Biochemist: The target is the KEOPS complex subunit Cgi121 from Methanobrevibacter: MDNIQILGFRATIDSVEETLDKINSIKSDDEIIQLLNSDSIVSKNHIIHGVNQAYLAFERGENLAKDLSVEIVLRCSAQRQISKAFKILGLKEGNMNLCAILINSNDYTEELSSIFTRDDDVLIPDNDKLTEIYKISETELQNMSVEEIIIDRITKLTVDM

The starting minibinder is: MKIEELVEKAFELIKKIAKKNKELGEKFKRAVMNVIQNPEKTDEEIIRILLRIIEKLYKILEQ

The two are predicted to dock like this:
Amino acid sequence: MDNIQILGFRATIDSVEETLDKINSIKSDDEIIQLLNSDSIVSKNHIIHGVNQAYLAFERGENLAKDLSVEIVLRCSAQRQISKAFKILGLKEGNMNLCAILINSNDYTEELSSIFTRDDDVLIPDNDKLTEIYKISETELQNMSVEEIIIDRITKLTVDM
Amino acid sequence: MKIEELVEKAFELIKKIAKKNKELGEKFKRAVMNVIQNPEKTDEEIIRILLRIIEKLYKILEQ
């Protein structure tokens, strides 16, 4: 993974399928644009770590999923089950806060801004909400920040296999 | 049968189709992604749809 761009947006999603179709029309097939629920993201470091872990998993044959886009969601969500991963980070119909990840891609900020409302403030974490989403215990919080806990869980996905 | 197993099987078959017809492979990839990201579907509904997708993929590969 040579280049990663992380952008924040506010979005109104009428149809997940149509939204994904629009994204596919913007990029070439060898570029990755991954859309995530920003409410479940603690930092850019969280996303960078999860993406790096997904790429390393494919290089080492330790991937949980056969598709890289699915693996990125699994790793970033710290989940082994696809259904749980997408409940945490997947798109929602209606209004949602969105994190767009562009990997080895041209800069599509303008194109994405024509579909969604650019707002990097959606990337500011809500630690109480994240604690609930990731089911972080009081014991864990005594020793680690929310960010450290999530990143540690992502790293441990490979070990606990 | 778990959703994870069905998704993995679908992507395996999709890769085979994409070798012959890249655009058809992408169409099925989008169908799988749309199913697993749908907030209104139960796990049982997701399983049924994935099974139908897999059936269609097998039919295409048999041709």

Structural biologist: The structures and binding effects are all computed rather than measured, so they may be mistaken.

Biochemist: What's M33L likely to do to binding?

Structural biologist: Likely diminish it, so the starting design remains our baseline. Leucine replaces a longer, more flexible methionine in the binder's second helix. Neither version has a reliable placement on the target, so contacts can't explain the difference.

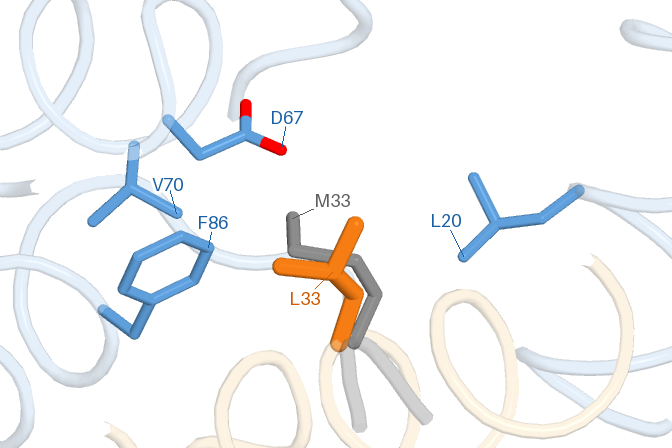
M33L, with the old side chain in gray, the new one in orange, and target Leu20, Asp67, Val70 and Phe86 in blue. Dashes in these pictures mark polar contacts in a single prediction; the text goes by what most predictions agree on, which may be fewer bonds.

Biochemist: Does E8S make this a weaker binder?

Structural biologist: No, predicted binding is about the same, and the baseline stays. The change swaps an acid in the first helix for a small serine, which only grazes target Lys66.

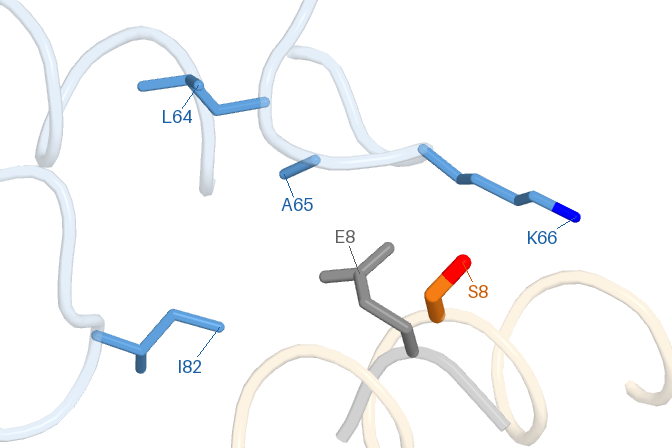
E8S with target Leu64, Ala65, Lys66 and Ile82.

Biochemist: Is K29R bad news for binding?

Structural biologist: No, it's very good news in the predictions, and this mutant becomes the baseline. The lysine version has no dependable docking position, whereas Arg29, in the second helix, forms a salt bridge with target Asp67 and a hydrogen bond to target Ser69. Arginine's broad guanidinium group can engage both at once, which plausibly anchors the helix.

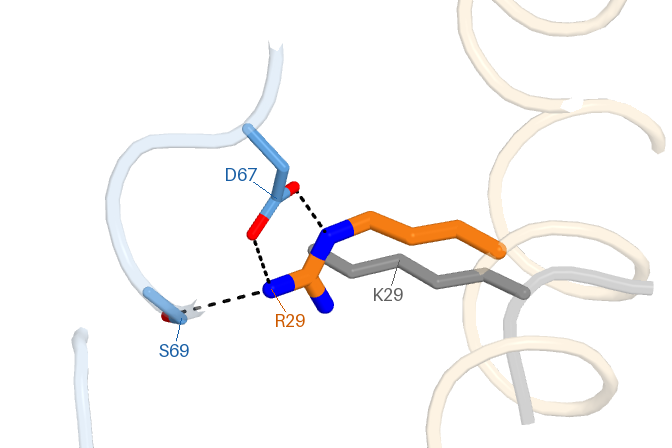
K29R with target Asp67 and Ser69.

Biochemist: Compared with that baseline, does the F11H mutant have improved binding?

Structural biologist: No, predicted binding declines. Phe11, in the binder's first helix, rests against target Asp67 and Val70, while the smaller, more polar histidine keeps only Asp67. Binder Glu4 also loses its hydrogen bond to the backbone of target Ser83, and binder Glu8 loses its contact with target Ala65 and its bond to the Lys66 backbone. The phenyl ring seems to help seat this helix, and it stays.

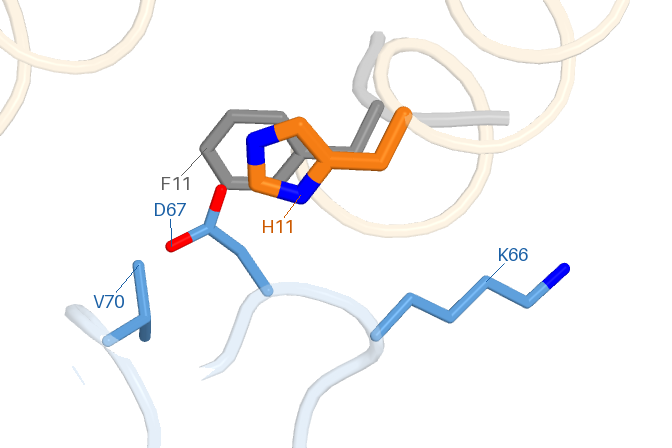
F11H with target Lys66, Asp67 and Val70.

Biochemist: Is the binder worse than the baseline after F11R?

Structural biologist: Yes, it's predicted to bind far worse, with no trustworthy placement. Arginine might seem a natural partner for target Asp67, but it is probably a poor substitute for a nonpolar ring against target Val70.

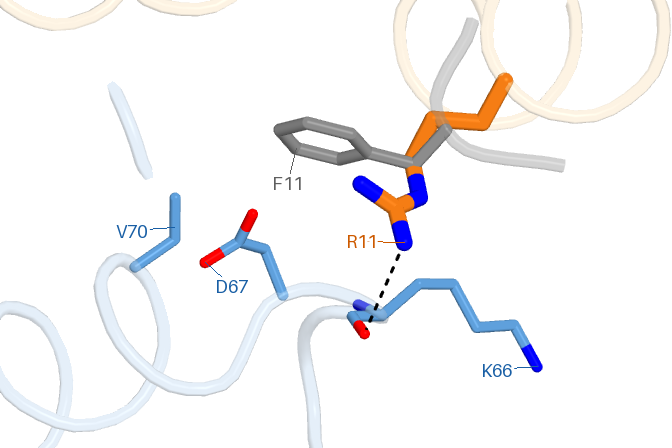
F11R with target Lys66, Asp67 and Val70.

Biochemist: What's R29L likely to do to binding?

Structural biologist: Likely diminish it greatly. Leucine can make neither the salt bridge to target Asp67 nor the hydrogen bond to Ser69, and the binder's position becomes uncertain. This polar patch appears unsuited to a hydrocarbon side chain.

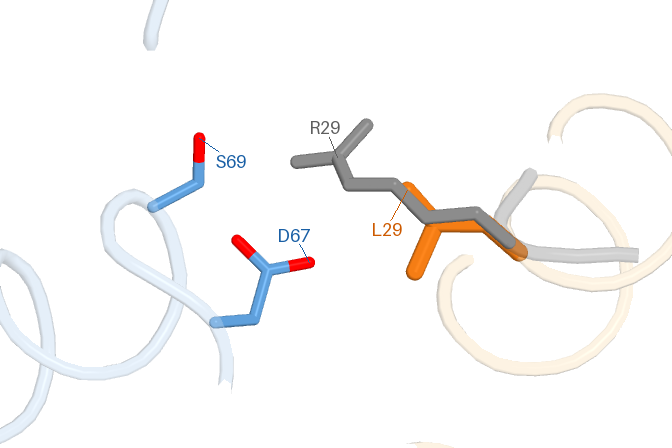
R29L with target Asp67 and Ser69.

Biochemist: Does R29A weaken the binder?

Structural biologist: Yes, it's predicted to be much weaker, again without a well-defined complex. Alanine removes the same two interactions. Since a small side chain fails as leucine does, the likely cause is the missing polar group rather than crowding. Arg29 stays.

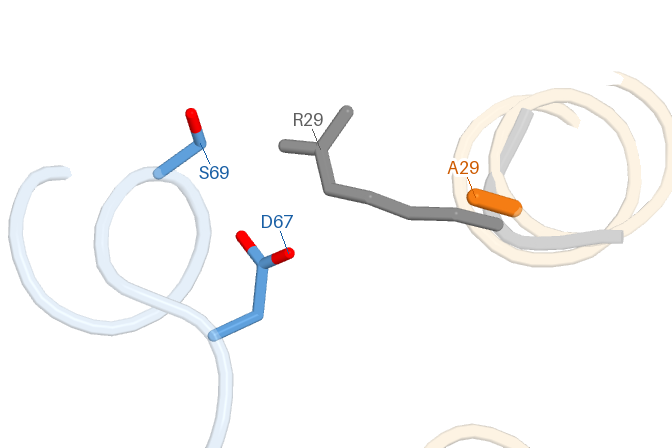
R29A with target Asp67 and Ser69.

Biochemist: Is E40Y bad news for binding?

Structural biologist: Yes, the prediction is worse, so Glu40 stays. This binder loop residue lies against target Glu93, and removing the like charge might look helpful. Tyrosine keeps that contact, but binder Asn34 loses its contact with target Leu20, and binder Gln37 its hydrogen bond to target Gln34. Those losses may outweigh any relief from repulsion.

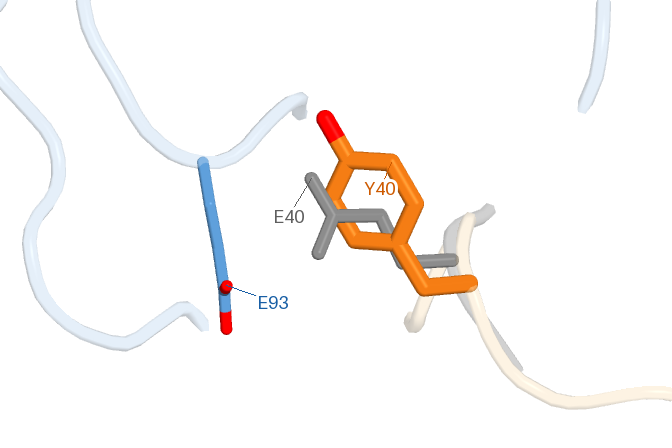
E40Y with target Glu93.

Biochemist: Does the N34D mutant improve on the baseline?

Structural biologist: No, predicted binding falls sharply. Asn34, in the binder's second helix, sits against target Leu20, while the aspartate version can't be placed reliably. The two side chains have similar shapes, so I suspect the new negative charge, near target Glu17 and Asp21.

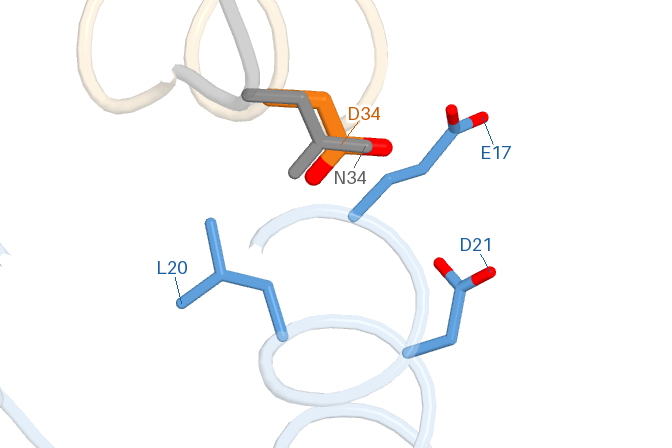
N34D with target Glu17, Leu20 and Asp21.

Biochemist: Is the binder worse after D43Y?

Structural biologist: Yes, it's expected to bind far worse, and the baseline holds. Asp43, in the third helix, only brushes target Lys87, yet with tyrosine there is no convincing docked arrangement. That slight contact doesn't explain so large an effect.

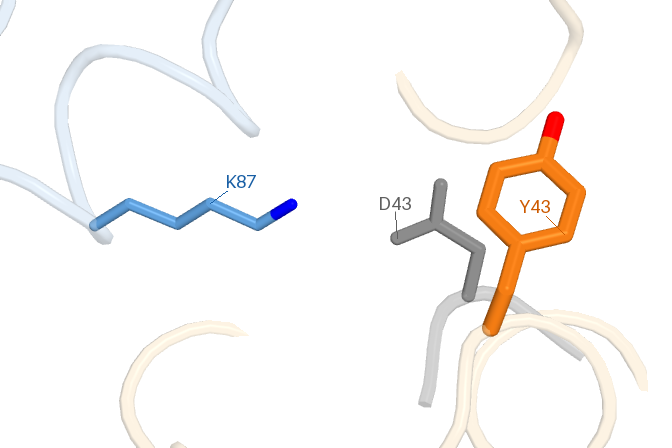
D43Y with target Lys87.

Biochemist: What's N34K likely to do to binding?

Structural biologist: Likely enhance it greatly. Binder residue 34 trades its contact with target Leu20 for a salt bridge with target Asp21. An acidic neighborhood would explain both lysine's gain and aspartate's loss. The baseline is now K29R+N34K.

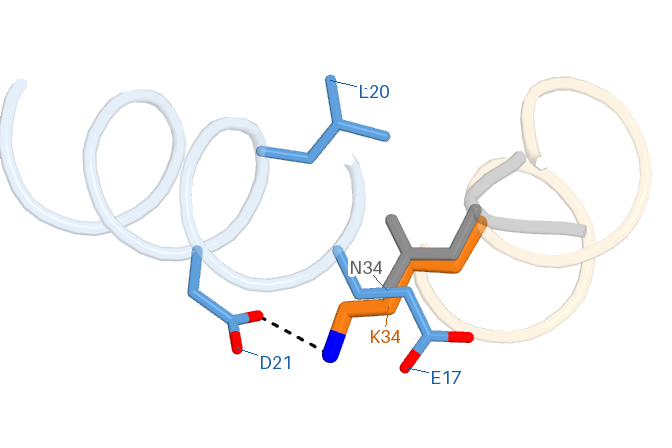
N34K with target Glu17, Leu20 and Asp21.

Biochemist: Does R29K make this baseline a weaker binder?

Structural biologist: Yes, weaker in the prediction, so Arg29 is kept. Lysine preserves the salt bridge with target Asp67 but lacks the hydrogen bond to Ser69. That suggests positive charge does only part of arginine's job.

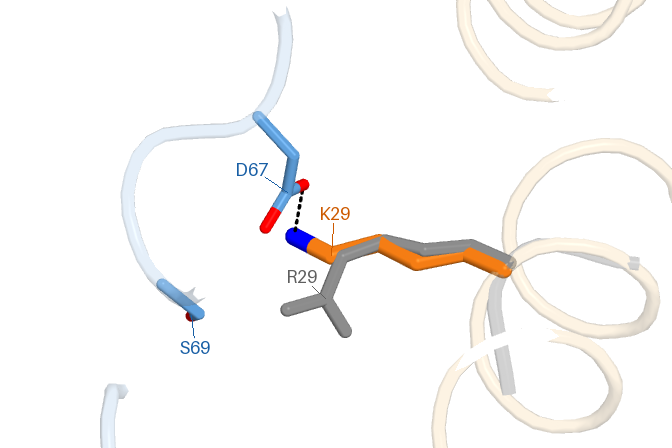
R29K with target Asp67 and Ser69.

Biochemist: Is N38D bad news for binding?

Structural biologist: Yes, modelled binding suffers. Asn38, in the binder's loop, hydrogen-bonds to target Glu17. Aspartate loses that bond and puts a negative charge near target Glu93. A neutral hydrogen-bond donor seems better suited to these acids, and Asn38 stays.

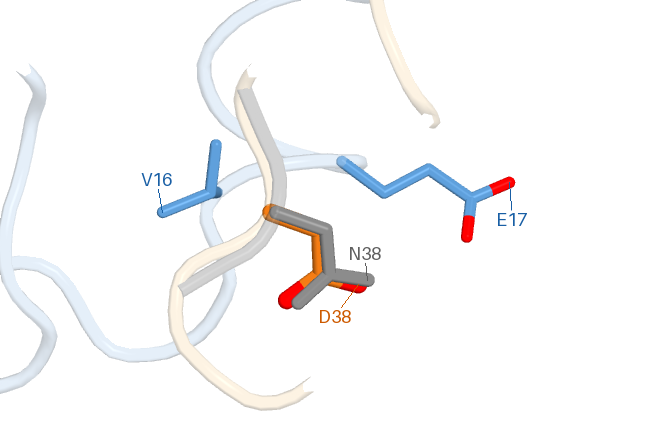
N38D with target Val16 and Glu17.

Biochemist: Does the E4Y mutant bind better than the baseline?

Structural biologist: No, predicted binding declines steeply. Glu4, early in the binder's first helix, lies against target Gln81 and Ile82 and hydrogen-bonds to the Ile82 backbone. With tyrosine, the binder has no clear placement. Perhaps the bulky ring can't reproduce that close polar fit.

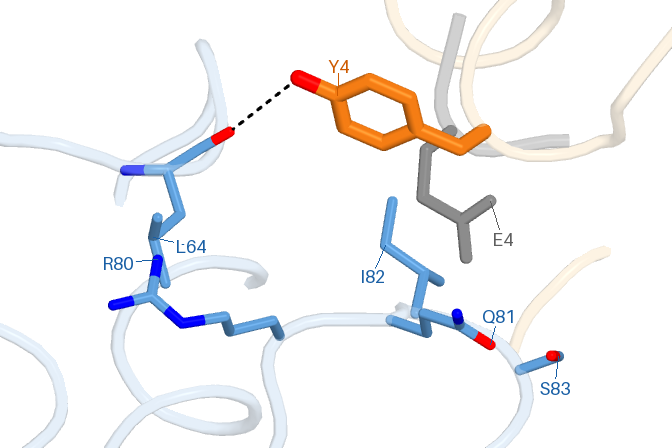
E4Y with target Arg80, Gln81, Ile82 and Ser83.

Biochemist: Is the binder worse after I36L?

Structural biologist: No, it's predicted to bind about the same, so Ile36 stays. In the second helix, isoleucine touches target Phe86, and leucine reaches Ile82 as well. Binder Met33 shifts from target Val70 to Phe86, binder Gln37 gains hydrogen bonds to the backbones of target Leu35 and Leu91, and binder Pro39 loses target Val16. The contacts rearrange without an evident net benefit.

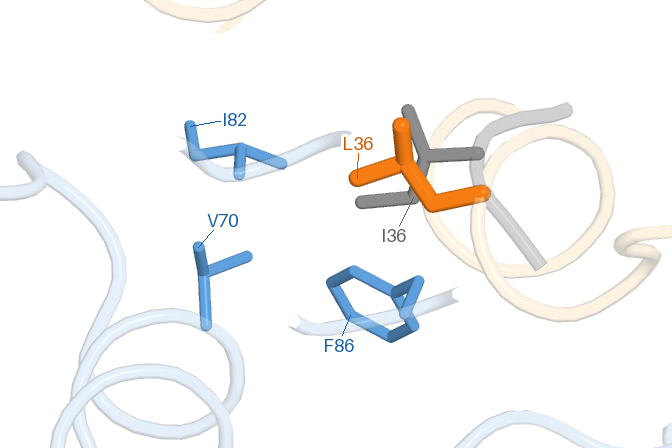
I36L with target Val70, Ile82 and Phe86.

Biochemist: What's E4K likely to do to binding?

Structural biologist: Likely diminish it greatly, leaving the baseline as it is. Lysine hydrogen-bonds to the backbone of target Arg80 but gives up glutamate's contacts with Gln81 and Ile82, including the backbone bond. Binder Gln37 also loses its bond to target Gln34. A positive charge near target Arg80 may add to the cost.

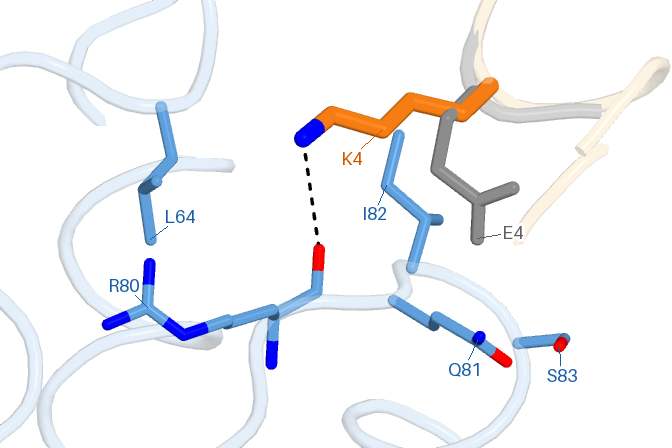
E4K with target Arg80, Gln81, Ile82 and Ser83.

Biochemist: Does D43E make the binder weaker?

Structural biologist: No, predicted binding is essentially unchanged, and Asp43 stays. Neither acid makes a lasting target contact here. Elsewhere, binder Glu8 gains a salt bridge with target Lys66, to no clear advantage.

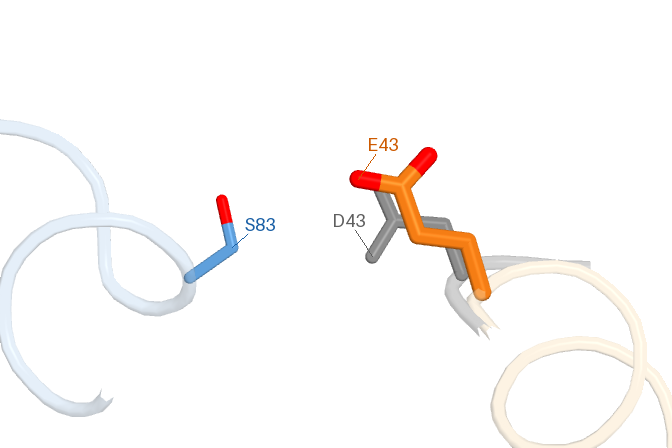
D43E with target Ser83.

Biochemist: Is E4N bad news for binding?

Structural biologist: No, it's predicted to be good news, and the change joins the baseline. Asparagine gives up target Gln81 but still touches Ile82, and it hydrogen-bonds to the backbones of both Arg80 and Ile82. Its compact amide can donate and accept, which may let it add Arg80 while holding Ile82, something neither lysine nor tyrosine appears to manage. Binder Ile3 also gains contact with target Ile82, and binder Phe11 meets target Lys66 as binder Lys15 leaves it.

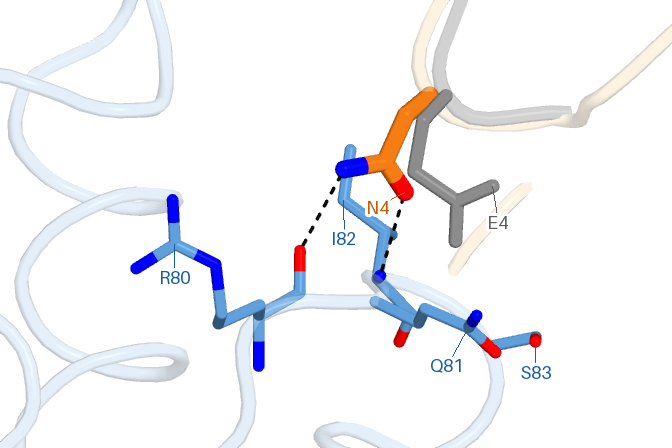
E4N with target Arg80, Gln81, Ile82 and Ser83.

Biochemist: Which design comes out best overall?

Structural biologist: E4N+K29R+N34K, which has a confidently modelled interface and is predicted to bind far better than the start: MKINELVEKAFELIKKIAKKNKELGEKFRRAVMKVIQNPEKTDEEIIRILLRIIEKLYKILEQ

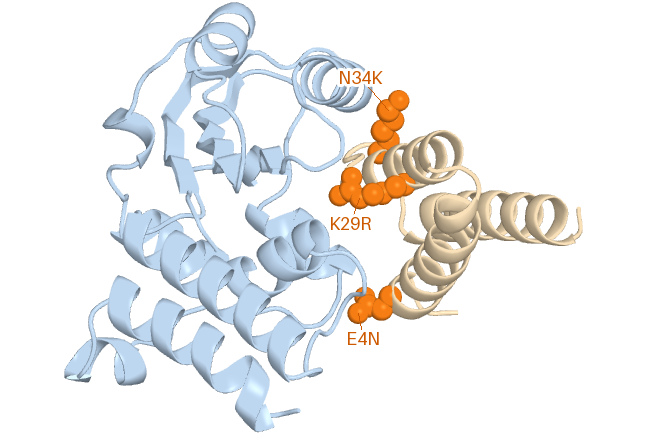
The whole final complex, with the target in pale blue, the binder in pale orange, and the side chains of E4N+K29R+N34K as orange spheres.

Biochemist: What does this target want from a binder?

Structural biologist: Above all, the predictions favor positive side chains on the second helix, facing the target's acids: arginine at 29 for Asp67, and lysine at 34 for Asp21. Arginine outdoes lysine at 29, although its bond to target Ser69 is absent from the final model. They also favor neutral amides at two sites, with binder Asn4 meeting the target backbone at Arg80 and Ile82, and binder Asn38 meeting target Glu17.

For nonpolar contacts, they favor phenylalanine at 11 against target Val70, and accept isoleucine or leucine at 36 against target Phe86. Methionine at 33 also touches Val70, though its advantage over leucine comes from designs with uncertain placement.

They disfavor acids at binder positions 34 and 38, leucine or alanine at 29, histidine or arginine at 11, lysine at 4, and tyrosine at 4, 40 or 43. Extra contacts or the removal of a like charge do not ensure a predicted gain, so each change has to be weighed against what the rest of the interface loses.